# A nanobody against the restriction alleviation protein Lar

The target was the restriction alleviation protein Lar from Lachnospiraceae.

Target sequence: MRKEWIDIIPQIANDFDSIHQIKCPNCGKNEMEYIYIGDKKTKIGYLQIWCNECLKGIYVSRAVAPQNARFVTYDDDLKNIVPKYEFIEG

Starting nanobody, numbered sequentially along the chain: QVQLVESGGGLVQPGGSLRLSCAASGFKFYFYRLNWYRQVPGQGLEWVTSIGSNGRTYYADSVKGRFTVSRDNPKSTVSLQMNSLKPEDTGVYYCMADRGFNPEYGHWGQGTQVTVSS

Computed backbone of the complex, before any changes:
Amino acid sequence: MRKEWIDIIPQIANDFDSIHQIKCPNCGKNEMEYIYIGDKKTKIGYLQIWCNECLKGIYVSRAVAPQNARFVTYDDDLKNIVPKYEFIEG
Amino acid sequence: QVQLVESGGGLVQPGGSLRLSCAASGFKFYFYRLNWYRQVPGQGLEWVTSIGSNGRTYYADSVKGRFTVSRDNPKSTVSLQMNSLKPEDTGVYYCMADRGFNPEYGHWGQGTQVTVSS
Repeated sequence: MRKEWIDIIPQIANDFDSIHQIKCPNCGKNEMEYIYIGDKKTKIGYLQIWCNECLKGIYVSRAVAPQNARFVTYDDDLKNIVPKYEFIEG
Repeated sequence: QVQLVESGGGLVQPGGSLRLSCAASGFKFYFYRLNWYRQVPGQGLEWVTSIGSNGRTYYADSVKGRFTVSRDNPKSTVSLQMNSLKPEDTGVYYCMADRGFNPEYGHWGQGTQVTVSS
């Protein structure tokens, strides 16, 4: 299961909205979502990818948000944006 | 076809050493930054270390002084020497090659298991 989750990352590289058309590798539902969270100035932080249906997901540390990506800072209230999800093991 | 293949993982006692290797093909290796990430049980993909095309190295605080990254451009390989290993270093180690600051443009390997246990 782990590689299919990693493979989502390059699939959204050129069109982040395409994540909504990707089936969750765990449950098969089209409920995938992403966000970058990071420092306001440097944009360095985390990429998070999860399924809103089964609440499984991954994150990648030391990721820099691209200009056109969904991005929030560490000052934002993440509880209203990112659900508590369980990490897919590698 | 782009390919990254990690090797050298295994079981080692605390305080021991391992050397991981990552063989790359199908892209212009010299122009890429090479990275090691790991998934420790109960976590996501955590950055461990990077080595730039210019040879500069960067390490996560948790591995500084214990881990050494190196690259061999003629052989298209990146290596990770891991010394003074701890149980918390247990995980699946992935090599990744990118040219910038975004993992979504990176090439990812399949991973190799490192287990540090008594």

All structures and outcomes described here were computed, and none was measured.

## Candidate 1: P103->Y/E104->D

The substitutions P103->Y/E104->D, in the nanobody's CDR3 loop, gave a poorer predicted binder than the starting sequence. They exchanged a rigid proline for an aromatic residue and shortened an acidic side chain. Neither design could be placed reliably on the target, so no contact explained the difference.

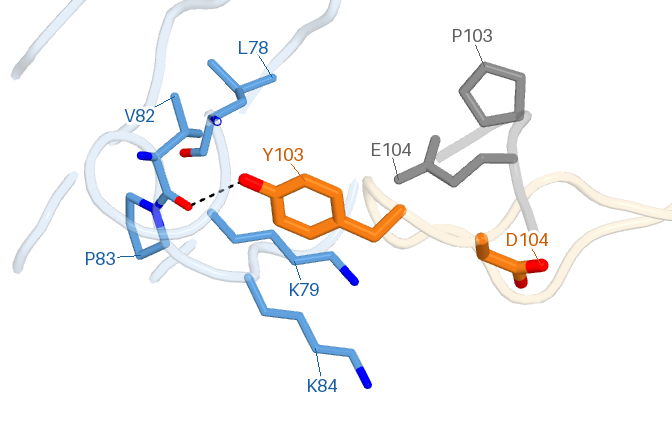
P103->Y/E104->D near target L78, K79 and V82, with the old binder overlaid on the new pose, old side chains gray, new ones orange and target residues blue. Dashes in these pictures mark polar contacts in a single prediction; the discussion ignores those that don't recur across predictions.

## Candidate 2: F101->S/E104->D/Y105->I

F101->S/E104->D/Y105->I also made a poorer predicted binder than the start. CDR3 gave up aromatic rings while keeping a negative charge at position 104, and its placement against the target remained uncertain.

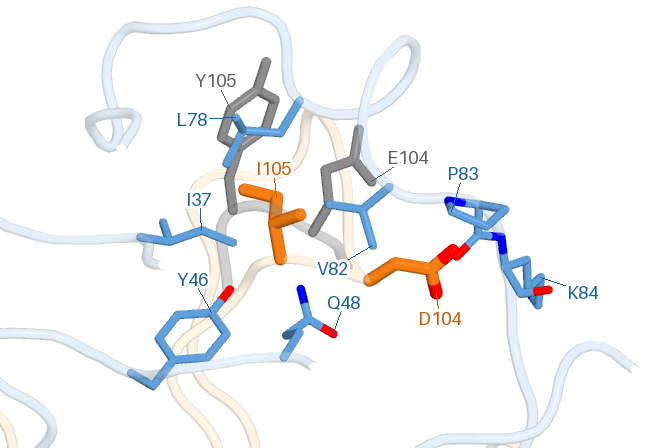
Y105->I and E104->D near target I37, Y46 and Q48, with the old binder overlaid on the new pose.

## Candidate 3: D98->G/P103->S/Y105->N

With D98->G/P103->S/Y105->N, the nanobody was again a poorer predicted binder. Adding glycine and removing proline generally loosens a loop, but there was no dependable model of the complex in which to examine the effect. The starting design remained the parent sequence.

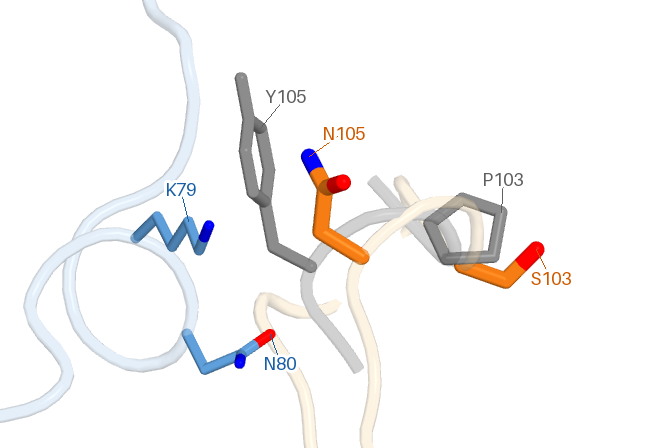
Y105->N and P103->S near target K79 and N80, with the old binder overlaid on the new pose.

## Candidate 4: G100->R/E104->M

G100->R/E104->M produced a far better predicted binder, which became the parent sequence. The complex now had a defined arrangement, with binder M104 nestled against target I9, Y36 and L47. Binder R100 made no lasting contact.

Methionine is flexible and nonpolar, so it plausibly suited this hydrophobic patch better than glutamate, whose charge is costly to remove from water. Both substitutions also made the loop more positive, however, and their contributions could not be separated.

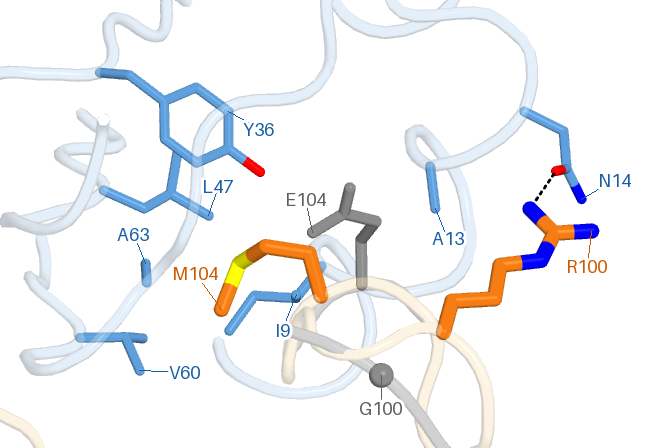
E104->M and G100->R, shown with target I9, Y36, L47 and A63.

## Candidate 5: R100->T/F101->W/Y105->K

Against the new parent sequence, R100->T/F101->W/Y105->K was a poorer predicted binder. Where binder F101 had only grazed target V64, tryptophan lay against R62 and V64 and formed a backbone hydrogen bond with the latter. Binder T100 also brushed V64.

Binder Y105 had rested on target A13 and P66 and hydrogen-bonded to the A13 backbone, whereas lysine bonded to target N14. The lost tyrosine contacts may have outweighed the gains in this version of the loop, although no substitution was tested alone.

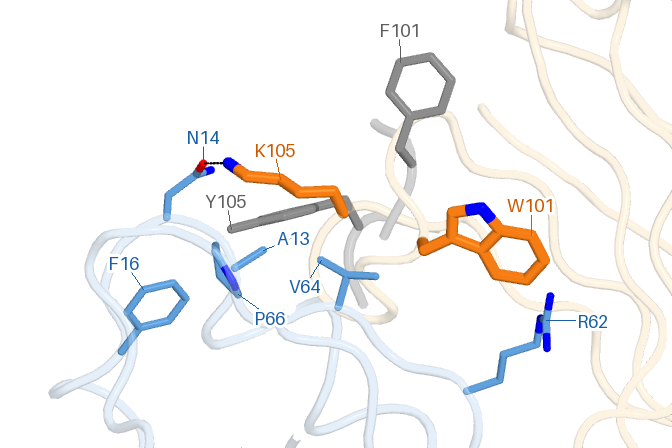
F101->W and Y105->K, shown with target A13, N14, R62, V64 and P66.

## Candidate 6: F101->P/N102->D/P103->G

A far poorer predicted binder resulted from F101->P/N102->D/P103->G. In the parent sequence, binder P103 sat against target A63, while F101 and N102 lightly touched the surface around target V64. The variant had no reliable placement. Moving the proline and adding a charge may have disturbed the loop shape that presented M104.

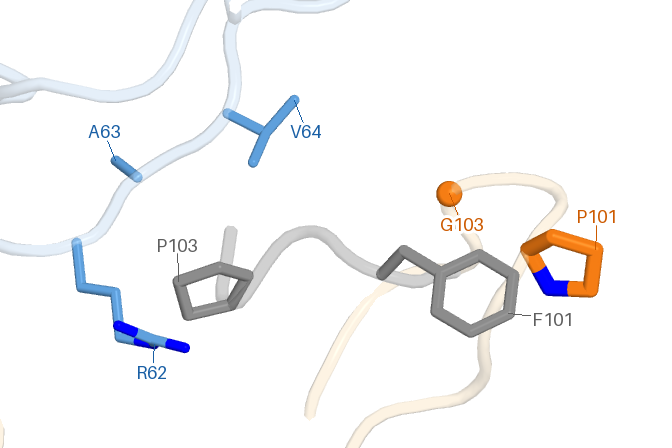
P103->G and F101->P overlaid on the earlier pose, beside target R62, A63 and V64.

## Candidate 7: S53->R/D98->N/F101->V

S53->R/D98->N/F101->V was a better predicted binder, and all three substitutions were carried forward. Positions 53, in CDR2, and 98, in CDR3, had no persistent target contact before or after. Binder V101 skimmed target R62 and V64, much as phenylalanine had skimmed V64.

Elsewhere, the binder's framework residue W108 gained packing against target I9. The benefit may therefore have been indirect, through altered charge or seating, since the substituted residues' own contacts did little to explain it.

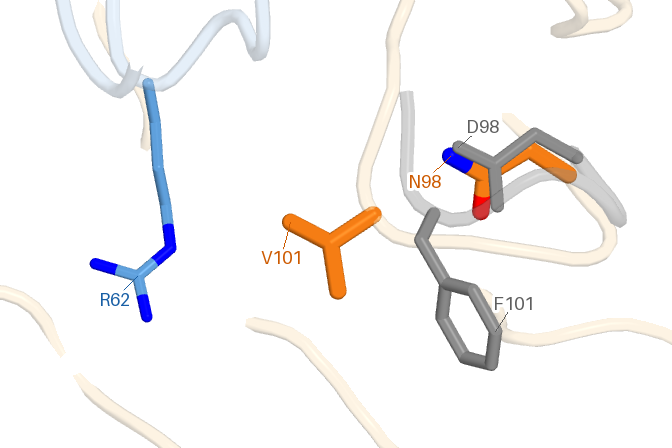
F101->V and D98->N, shown with target R62.

## Candidate 8: V101->S/G106->E

V101->S/G106->E made the nanobody a far poorer predicted binder, with no well-defined position on the target. Binder V101 had made only glancing contacts, and G106 had just reached target P10. A charged side chain may have been hard to accommodate there, though the loss of valine could also have mattered.

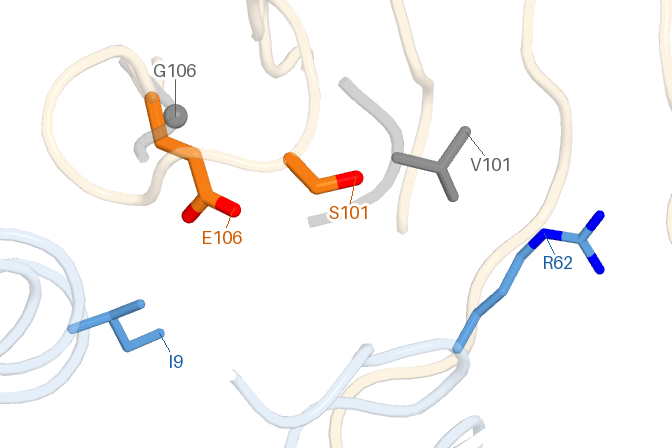
G106->E and V101->S overlaid on the earlier pose, beside target I9 and R62.

## Candidate 9: P103->Q

P103->Q gave an essentially equivalent predicted binder and was not retained. Proline had lain against target V60 and A63, while glutamine found no steady partner. Binder N102 gained packing on target V64 and rearranged its hydrogen bonding there, and binder M104 traded target A13 for V60. Framework Y37 lost its bond to the backbone of target S61. These gains and losses apparently balanced, suggesting that the proline was dispensable in this setting.

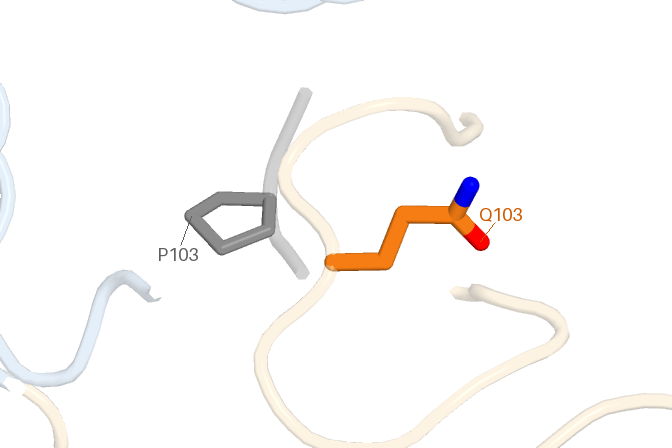
P103->Q, with the old binder overlaid on the new pose and no target residue near enough to be drawn.

## Candidate 10: Y105->G

The single substitution Y105->G yielded a far better predicted binder, which became the parent sequence. Tyrosine had leaned on target A13, whereas glycine only brushed P10, A13 and N14.

The neighboring contacts shifted. Binder N102 exchanged its hydrogen bond to the backbone of target V64 for one to N14, and binder P103 moved from target V60 and A63 to V64. Framework Y37 gained a bond to the backbone of target R62. Glycine's small size and backbone freedom probably allowed the loop and framework to settle more favorably, even though it offered little contact itself.

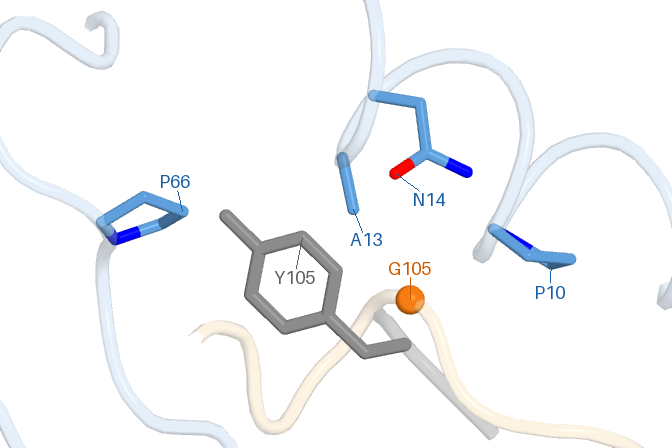
Y105->G, shown with target P10, A13, N14 and P66.

## Candidate 11: N102->V/P103->L

N102->V/P103->L was a poorer predicted binder than this parent sequence. Leucine preserved proline's contact with target V64, but valine lay against target A13 and could not reproduce asparagine's side-chain bond to N14. The backbone of binder G105 bonded to N14 instead.

Binder M104 shifted from target Y36 toward I9 and V60, and framework Y37 lost its bond to target R62. The new contacts seemingly failed to compensate for those displaced.

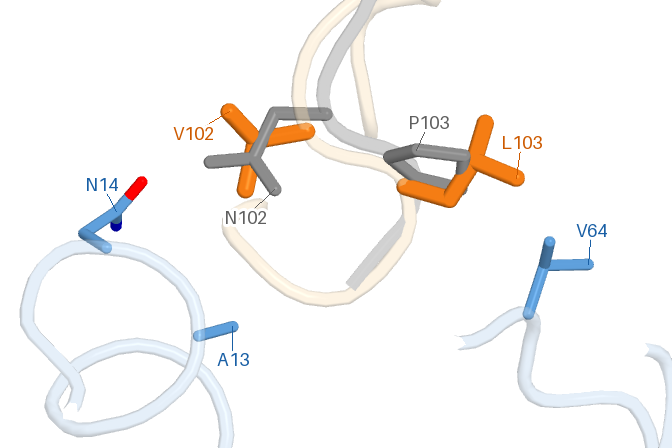
N102->V/P103->L, shown with target A13, N14 and V64.

## Candidate 12: N102->V/P103->T/G106->S

N102->V/P103->T/G106->S likewise gave a poorer predicted binder. Position 102 gave up its bond to target N14 and joined binder V101 against target V64. Threonine at 103 left V64 to meet target I9 and hydrogen-bond to Y36, while binder S106 made only faint contacts. Binder M104 lost its packing with target Y36 and A63, suggesting that the loop had slipped and offered threonine to a patch better served by methionine.

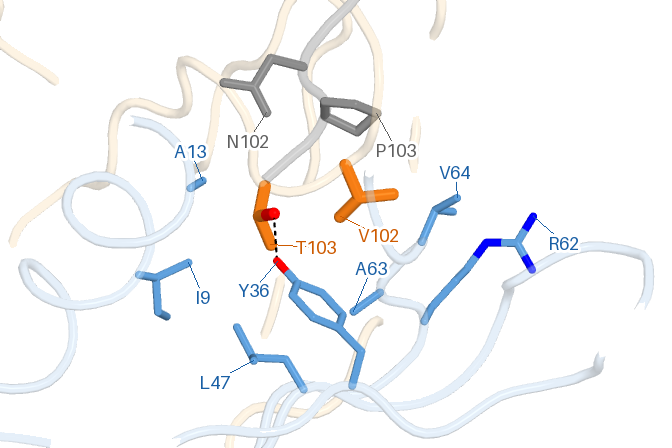
P103->T and N102->V, shown with target I9, Y36, A63 and V64.

## Candidate 13: Y30->F/N98->I/M104->G

The design carrying Y30->F/N98->I/M104->G was a far poorer predicted binder. Positions 30, in CDR1, and 98 had no stable target contact in either form. Binder M104 had fitted against target Y36 and A63, but glycine merely skirted that patch, and the bond from binder N102 to target N14 disappeared. Leaving the hydrophobic site unfilled was the likeliest cause, though it was not isolated.

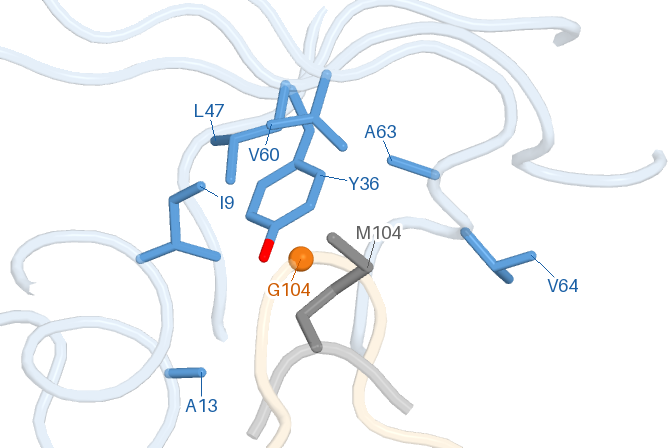
M104->G, shown with target I9, Y36, L47 and A63.

## Candidate 14: M104->D

On its own, M104->D made a far poorer predicted binder. Without methionine against target Y36 and A63, the nanobody could no longer be positioned with confidence. This isolated the importance of position 104: aspartate was presumably too short and too strongly hydrated for the largely nonpolar site.

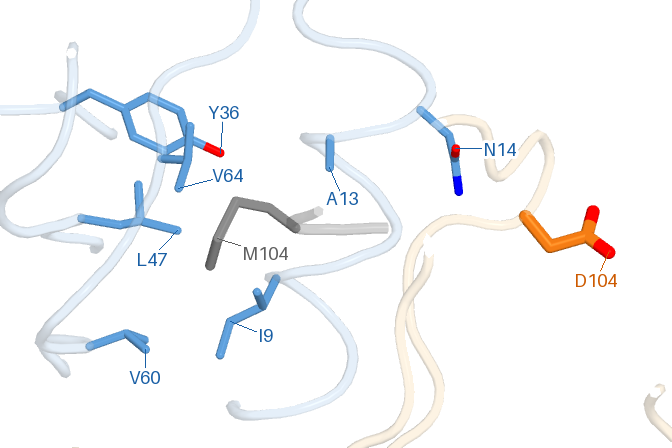
M104->D overlaid on the earlier pose, beside target I9, Y36, L47 and V60.

## Candidate 15: N102->D/P103->N/G106->A

N102->D/P103->N/G106->A led to a far poorer predicted binder. Aspartate, which lacks asparagine's side-chain hydrogen-bond donor, left target N14 and lay against the nonpolar V64 and P66. Binder N103 made only light contacts where proline had rested on target V64, and A106, like glycine, grazed target P10. Binder M104 again lost its packing with target Y36 and A63, implying that its fit depended on its neighbors.

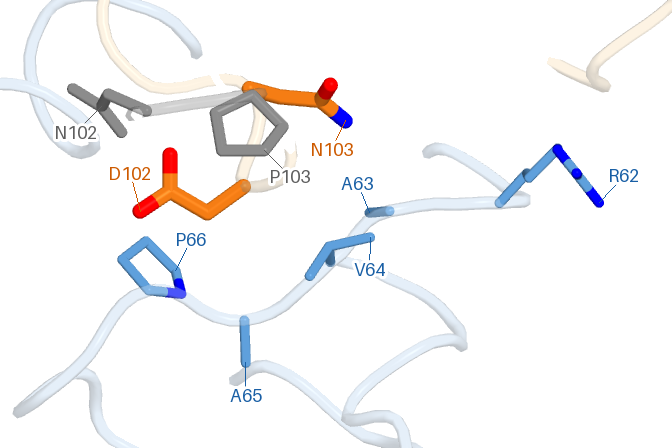
N102->D and P103->N near target R62, V64 and P66, with the old binder overlaid on the new pose.

## Candidate 16: M104->E/G105->D

The acidic pair M104->E/G105->D was a far poorer predicted binder. Glutamate hydrogen-bonded to target Y36 and lay against A13, replacing methionine's packing with Y36 and A63, while binder D105 scarcely reached A13. Binder N102 and Y37 lost their bonds to target N14 and R62, respectively, and binder P103 moved to target A63. A hydrogen bond to Y36 apparently could not repay the lost packing and the cost of bringing charges to this surface.

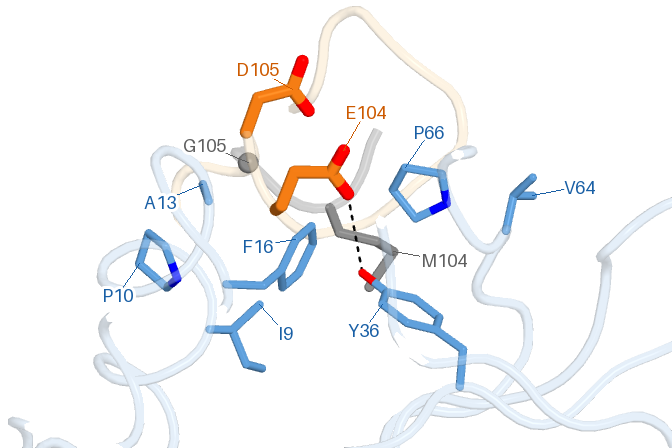
M104->E/G105->D, shown with target I9, A13, Y36 and V64.

## Candidate 17: M104->G/G106->K

M104->G/G106->K gave a far poorer predicted binder whose placement was uncertain. It removed the side chain that had met target Y36 and A63 and added a long, charged one near target P10. The result agreed with the other replacements of methionine, although lysine may have contributed.

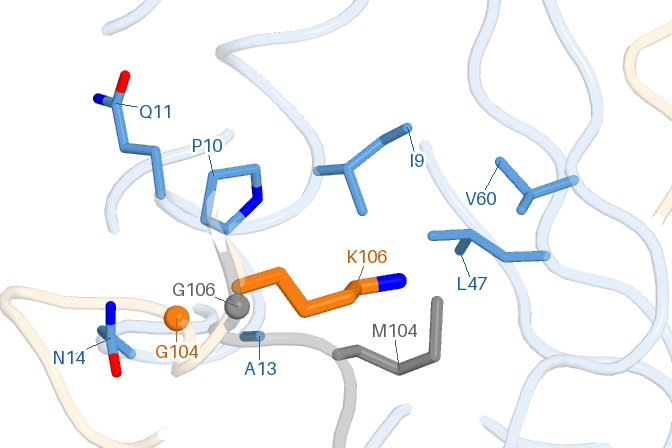
M104->G/G106->K overlaid on the earlier pose, beside target I9, P10, L47 and V60.

## Candidate 18: N102->S/P103->I/G106->E

With N102->S/P103->I/G106->E, the nanobody became a far poorer predicted binder. The original residues had bonded to target N14, rested on V64 and brushed P10, respectively, but no trustworthy arrangement emerged for their replacements. Glutamate at 106 had accompanied a similar result in candidate 8, which suggested, without proving, that it fitted badly.

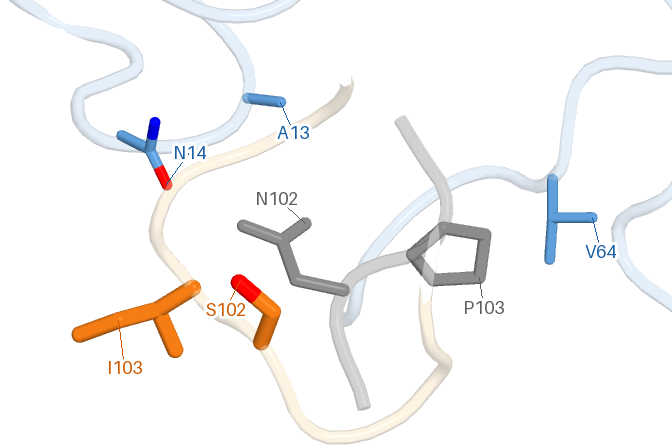
P103->I and N102->S overlaid on the earlier pose, beside target A13, N14 and V64.

## Candidate 19: P103->F/M104->Y

P103->F/M104->Y was a far poorer predicted binder. Phenylalanine kept proline's contact with target V64. Tyrosine retained methionine's partners, target Y36 and A63, extended to V64 and P66, and hydrogen-bonded to the V64 backbone.

These richer local contacts did not explain the decline. Framework Y37 did lose its bond to target R62, so the bulky rings may have disturbed the seating of the wider interface.

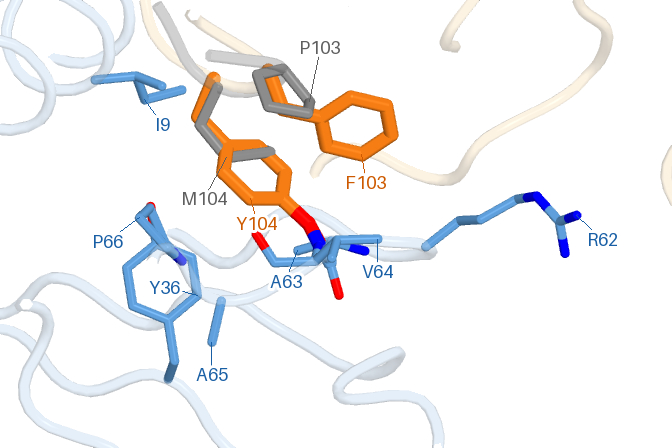
M104->Y and P103->F, shown with target Y36, R62, A63, V64 and P66.

## The resulting design

Candidate 10 was the best overall and a far better predicted binder than the start, with a confidently modelled interface. It carried S53->R/D98->N/G100->R/F101->V/E104->M/Y105->G.

Final sequence: QVQLVESGGGLVQPGGSLRLSCAASGFKFYFYRLNWYRQVPGQGLEWVTSIGRNGRTYYADSVKGRFTVSRDNPKSTVSLQMNSLKPEDTGVYYCMANRRVNPMGGHWGQGTQVTVSS

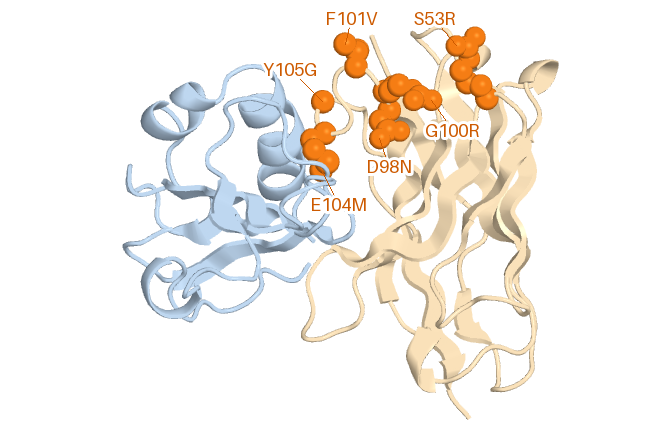
The whole final complex, with the target pale blue, the binder pale orange and side chains that differ from the start as orange spheres.

## What the predictions favored

Much of the modelled interface came from the nanobody's framework. Binder W108 lay against target I6, I9, P10 and V60, while binder Y37, L45 and Y94 added packing around target M1, I6 and V60. Binder G44 through W47 hydrogen-bonded along the target strand containing Y59 and S61, largely through backbone atoms. Binder Q39 and G42 bonded near the target's chain ends, and Y37 to the backbone of target R62. These framework positions were never varied, so their importance was inferred from contacts alone.

In CDR3, the predictions favored a flexible, nonpolar methionine at 104 against target Y36 and A63, with glycine beside it at 105. They also favored designs retaining asparagine at 102, bonded to target N14, and glycine at 106, although neither position was tested alone. Proline at 103 rested on target V64, but glutamine had served about as well in an earlier parent sequence.

The clearest substitution to avoid was aspartate at 104. Combinations that put glutamate, glycine or tyrosine there, or acidic residues at 102, 105 or 106, were also far poorer predicted binders. Extra local contacts were no guarantee of improvement: the predictions favored a loop that kept methionine on its hydrophobic patch while preserving the surrounding hydrogen bonds.